Q: The target is the TrpR-like protein YerC/YecD from the Terrabacteria group: MEYKYKAMGEEINELYRAILKLNSIEECYKFFDDLCTINEIEAFGQRLEVAKLIDQKVTYQEIERRTGVSAATISKISKAYMYGPGGYKLIIEKLKD

The starting design is an 85-residue minibinder: GELHLSLEQLKQLGDYFREQVEEDPEDEEAAELLNGSYPFYYNLAEPDPDDSPELLEEIAEDAQEFANEHREELEEGLAEVEAAQ

In silico complex, binder last:
């Protein structure tokens, strides 16, 4: 396997098992509100929004205009999109279904 | 030979193509070149602390392939940047 995940271990596996038990947006709101700060939740949502725009080949200037996110930050999200293990591409495709 | 771009040249090209897209939003070539130039610049000039050397090497190799693939357009852009200085 060419890609090594950043954080691995039984505690991390248990977090993912918990996430896989969520069955509605309401349950997601409850769990992530307890788990995260508001800044963390907002950052995660913004990263996904930007990744979707990158997938659609929207220009960096237009992404900045729509989201207020800097070209430097957009580039970091693009790095994960292009060189990561395919997590953004995977979830973006599933969201189209 | 190959076209070798410095980080400064990548930034200048990104800024140049950003202006081209602003002047003509229908310019798909400029948009493509902007979307190449900026990510390569920011990811190589401002890497994350957790970026592995292997990842940075891969990004640099892709930046070189980008430069070679778009050589004529990038050389024209560099000439325009230099002429404006």
């Amino acid at each position: 396997m060419e890609y090594k995940y950043k954080a691995m271990g039984e505690e991390i596996n248990e977090l993912y098992r918990a996430i896989l038990k969520l069955n509605s947006i309401e349950e997601c709101y409850k769990f992530f509100d307890d788990l995260c700060t508001i800044n963390e939740i907002e950052a995660f949502g913004q990263r996904l929004e930007v990744a979707k725009l990158i997938d659609q080949k929207v220009t960096y200037q237009e992404i900045e205009r729509r989201t207020g996110v800097s070209a430097a930050t957009i580039s970091k999200i693009s790095k994960a999109y292009m060189y990561g293990p395919g997590g953004y591409k995977l979830i973006i495709e599933k969201l189209k279904d | 030979g190959e076209l070798h771009l410095s980080l400064e040249q990548l930034k200048q090209l990104g800024d140049y193509f950003r202006e081209q897209v602003e002047e003509d939003p229908e310019d798909e070539e400029a948009a493509e070149l902007l979307n190449g130039s900026y990510p390569f610049y920011y990811n190589l000039a401002e890497p994350d602390p957790d970026d592995s050397p292997e990842l940075l090497e891969e990004i640099a190799e892709d930046a070189q392939e980008f430069a070679n693939e778009h050589r004529e357009e990038l050389e024209e852009g560099l000439a325009e940047v230099e002429a404006a200085q």

How does it sit?

A: All structures and binding effects here are model predictions, not experimental findings. Binder helix 2 lies against target Y60, A71, A72, S75 and K79. The following loop pairs D48 and D51 with the target's lysines, helix 3 packs on target Y83, and R18 in helix 1 forms a salt bridge with target E64. This is the first baseline.

Q: Binder E22 in helix 1 grazes target Q61, while D48 forms salt bridges with target K76 and K79. Could E22→I + D48→S boost binding?

A: No, predicted binding stays about level, so the baseline stands. I22 packs on Q61, and S48 only brushes K79. Either those salt bridges matter little or the new packing offsets their loss.

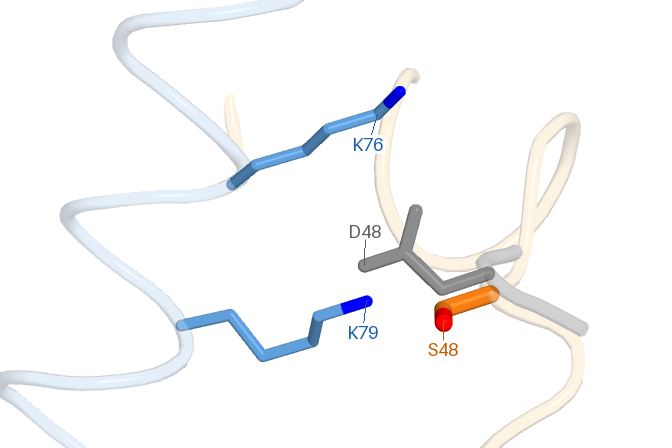
D48→S beside target K76 and K79, with the old side chain gray, the new one orange and target residues blue. The close-ups each come from a single predicted structure, whose polar contacts are dashed; the discussion ignores those that don't recur across predictions.

Q: Binder A31 in helix 2 skims target T59, and L55 in helix 3 rests on target Y83. What happens with A31→V + L55→F?

A: Modelled binding deteriorates. V31 packs on T59 and F55 adds target K79, but binder N43 stops packing on target S75. The added bulk may shift helix 2.

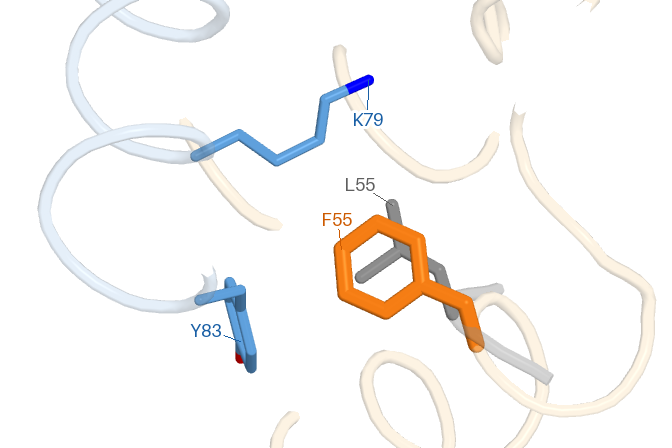
L55→F with target K79 and Y83.

Q: Binder Y38 in helix 2 lies against target Y60 and A71, and L55 against target Y83. Is Y38→R + L55→Y bad news for binding?

A: Yes, predicted binding suffers badly, and no reliable pose emerges. Putting a charge where an aromatic ring packed may be costly, but either change could be responsible.

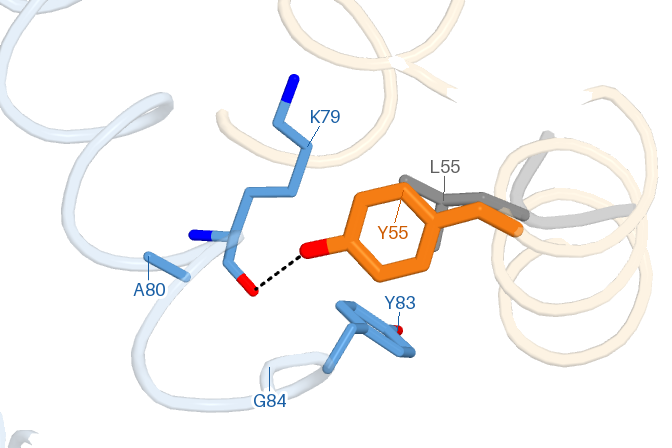
L55→Y near target K79, A80 and Y83.

Q: Binder E22 lightly touches target Q61, as does F40 in helix 2 with target Y83. With E22→H + F40→M, would binding get stronger?

A: No, it is predicted to weaken. H22 hydrogen-bonds to Q61, while M40 makes no lasting target contact. Perhaps F40 supports the binder's own fold.

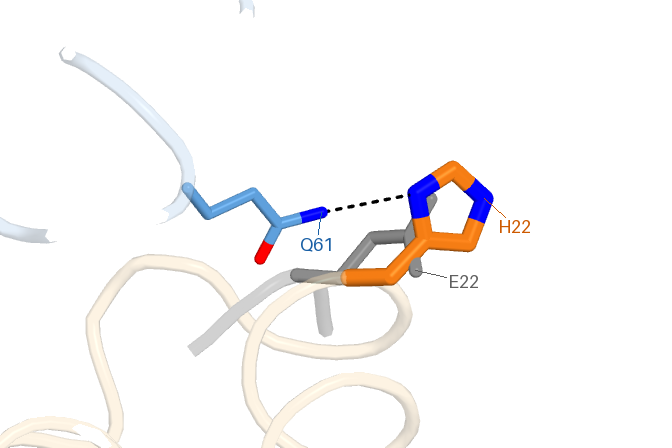
E22→H beside target Q61.

Q: Binder G36 in helix 2 has no stable target contact, and E58 in helix 3 packs on target Y83. Does G36→M + E58→R improve binding?

A: Yes, in the predictions, and both changes enter the baseline. M36 makes no persistent contact and R58 only grazes Y83, so contacts don't explain the gain. Replacing glycine may steady the helix.

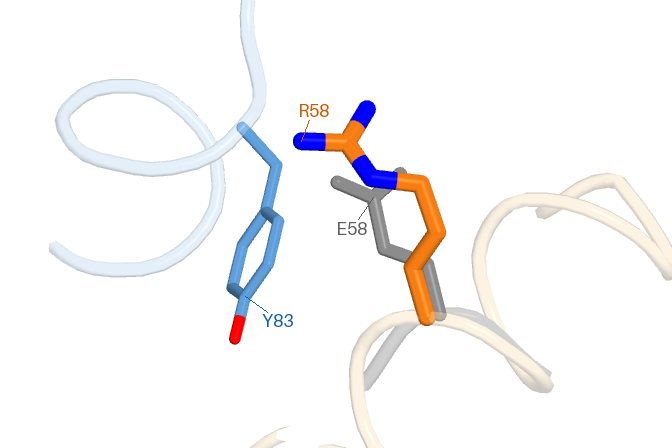
E58→R beside target Y83.

Q: Binder A31 skims target T59, and Y42 in helix 2 covers target A71, A72 and S75. Could A31→T + Y42→P boost binding?

A: No, the pair is predicted to reduce binding sharply. T31 packs on T59, but P42 keeps only S75, and binder N35 loses a hydrogen bond to the backbone of target V58. Proline removes the aromatic ring and probably distorts the helix.

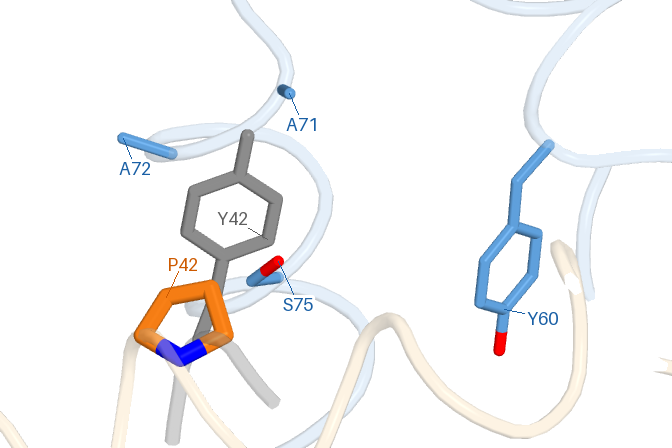
Y42→P facing target A71, A72 and S75.

Q: Binder Y42 covers that same patch, and loop residue D51 forms a salt bridge with target K79. What happens with Y42→Q + D51→Y?

A: Computed binding deteriorates severely, with no dependable pose. Glutamine may cover the alanines poorly, and tyrosine cannot replace the charge pair.

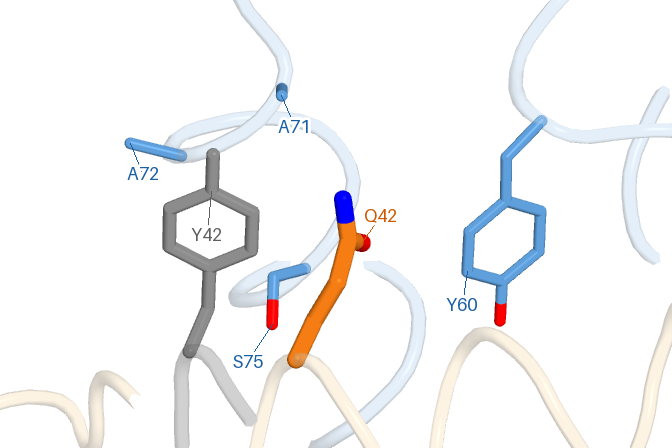
Y42→Q near target A71, A72 and S75.

Q: Binder E22 grazes target Q61, and L55 packs on target Y83. Is E22→D + L55→Y bad news?

A: Yes, predicted binding falls steeply. D22 hydrogen-bonds to Q61 and Y55 adds target K79, but binder N43 and D51 lose their packing on target S75 and K79, respectively. As with phenylalanine, a ring at 55 may crowd its neighbors.

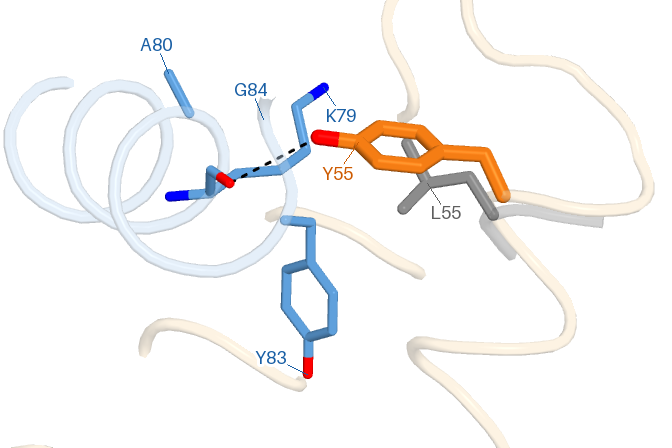
L55→Y with target K79, A80 and Y83.

Q: Binder L34 in helix 2 packs on target Y60, while E54 in helix 3 has no regular target contact. With L34→W + E54→I, would binding strengthen?

A: No, it is expected to weaken. W34 packs on target Q61 instead, and I54 brushes target M1. Binder Y38 leaves Y60 and N35 loses its bond to target V58, suggesting that tryptophan is too bulky here.

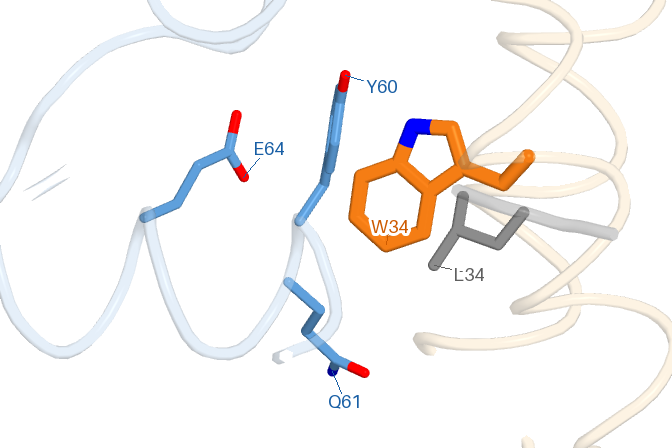
L34→W near target Y60, Q61 and E64.

Q: Binder N35 in helix 2 hydrogen-bonds to the backbone of target V58 and Y60, and Y42 covers target A71, A72 and S75. Does N35→I + Y42→V improve binding?

A: No, predicted binding is far worse. I35 packs on target T59 and Y60, but its side chain cannot hydrogen-bond. V42 meets target S75 and K76 and leaves the alanines. Both losses plausibly contribute.

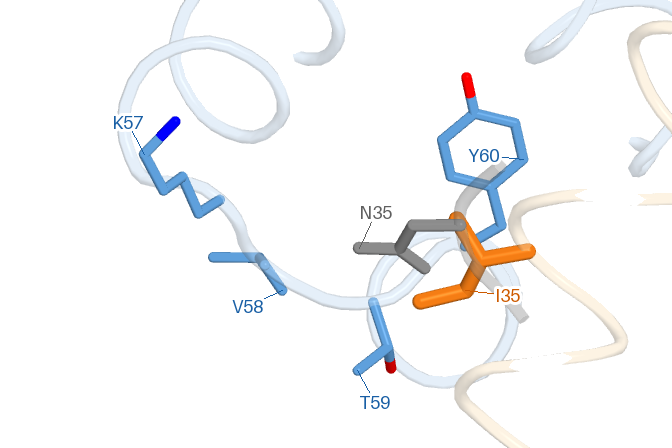
N35→I beside target V58, T59 and Y60.

Q: Binder F40 skims target Y83, and L55 packs on it. Could F40→Y + L55→K boost binding?

A: No, the pair is expected to reduce binding. Both new residues contact Y83 much as before, but binder N43 loses its hydrogen bond to the backbone of target S75. Lysine's charge may sit poorly so near target K79.

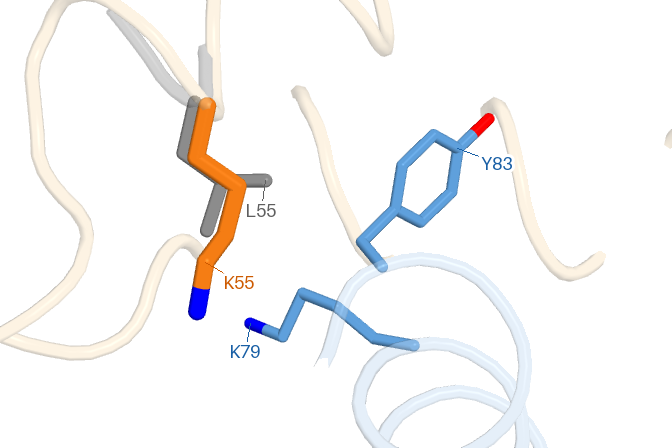
L55→K with target K79 and Y83.

Q: Binder N35 bonds to the backbone of target V58 and Y60. N43 in helix 2 does likewise with target S75 and packs on target K79. What happens with N35→D + N43→L?

A: Binding is predicted to deteriorate. D35 keeps only the Y60 bond, plausibly because aspartate lacks asparagine's donor group. L43 packs on target S75, K76 and K79 without the hydrogen bond.

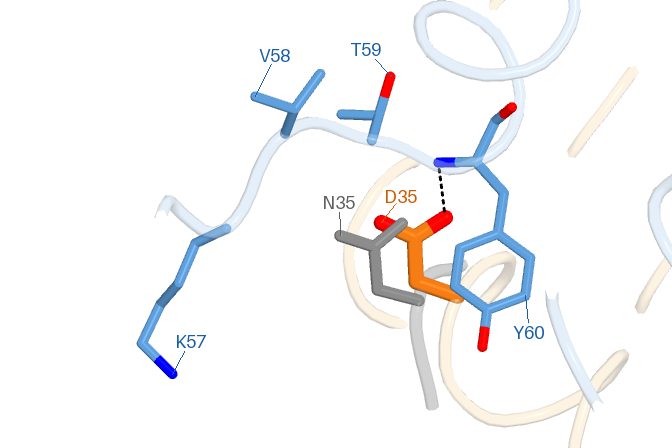
N35→D beside target V58, T59 and Y60.

Q: Binder N43 contacts target S75 and K79, and R58 grazes target Y83. Is N43→L + R58→M bad news?

A: Yes, predicted binding suffers. M58 packs on Y83 and L43 on target K76 and K79, but L43 leaves S75 and binder I59 leaves K79. Leucine may not repay the lost hydrogen bond, though neither variant isolates it.

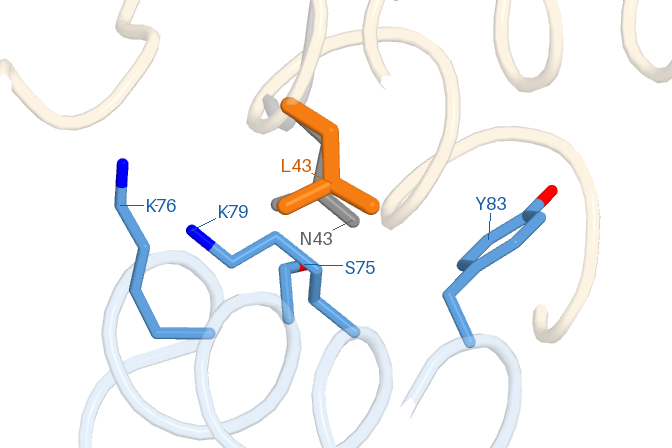
N43→L near target S75, K76 and K79.

Q: Binder A31 skims target T59, and L34 packs on target Y60. With A31→E + L34→K, would binding get stronger?

A: No, it is predicted to weaken greatly, and no trustworthy pose results. Charged side chains may suit this close packing poorly.

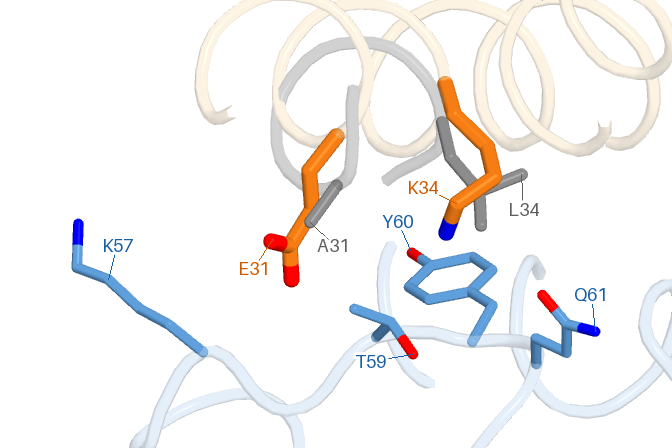
A31→E + L34→K near target T59, Y60 and Q61.

Q: Binder P39 in helix 2 now only brushes target S75 and S78, while D48 pairs with target K76 and K79. Does P39→F + D48→E improve binding?

A: Yes, the predictions favor it, and it becomes the baseline. F39 packs on target S78, K79, M82 and Y83. E48 keeps the K79 salt bridge and the K76 packing, and binder Y42 and E46 gain backbone hydrogen bonds to K76. The ring probably fills an underused surface, and removing proline may help the helix, though E48 could contribute too.

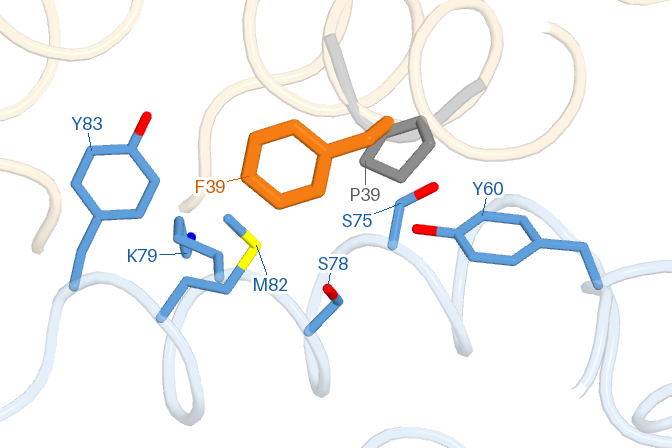
P39→F with target S78, K79, M82 and Y83.

Q: Binder N43 bonds to the backbone of target S75 and packs on target K79, and loop residue E46 has its backbone bond to target K76. Could N43→Y + E46→D boost binding?

A: Yes, it is predicted to, and both changes are kept. Y43 packs on S75, K76 and K79, and D46 forms a salt bridge with K76. Binder F39 gains S75, while Y42 loses S75 and its K76 bond. A broad ring along the lysine chains may repay the lost hydrogen bond better than leucine, or D46 may carry the gain.

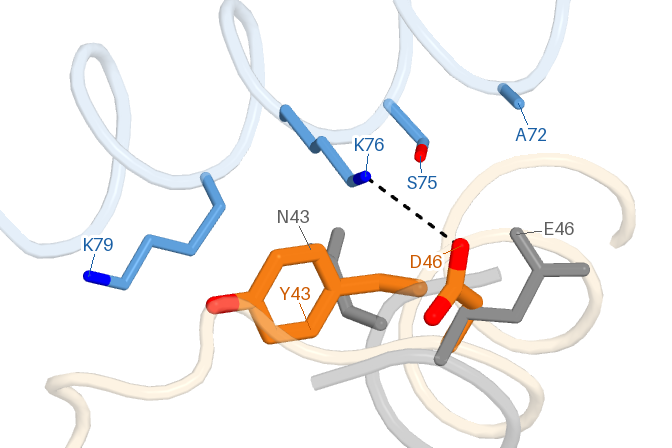
N43→Y + E46→D with target S75, K76 and K79.

Q: Which design is best overall?

A: The one carrying G36→M + P39→F + N43→Y + E46→D + D48→E + E58→R. It is predicted to bind far better than the start, with a confidently modelled interface: GELHLSLEQLKQLGDYFREQVEEDPEDEEAAELLNMSYFFYYYLADPEPDDSPELLERIAEDAQEFANEHREELEEGLAEVEAAQ

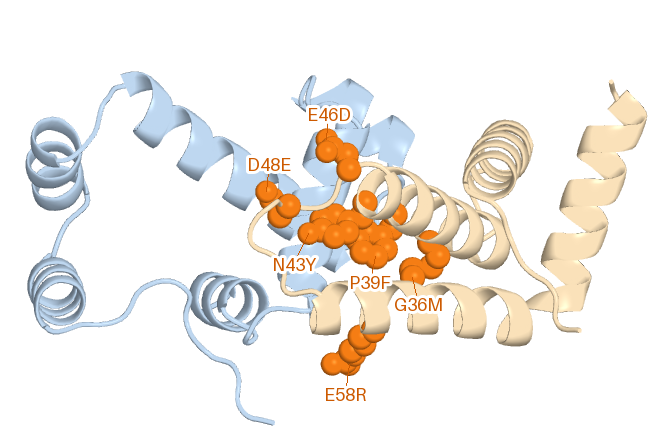
The final complex, with the target pale blue, the binder pale orange and changed side chains as orange spheres.

Q: What does this target want from a binder?

A: The predictions favor an aromatic face on binder helix 2: Y38 on target Y60, Y42 on target A71 and A72, and F39 and Y43 along the target helix from S75 to Y83. Binder N35 supplies an amide for the backbone of target V58 and Y60, with L34 packed nearby. Acidic binder loop residues suit the target's lysines, D46 pairing with K76 and D51 with K79. Target Y83 takes aliphatic packing from binder L55 and I59 and a hydrogen bond from D62.

The predictions disfavor replacing binder Y42 or N35, rings or lysine at 55, tryptophan or lysine at 34, and leucine at 43. Every variant pairs two changes, so these individual preferences remain inferences.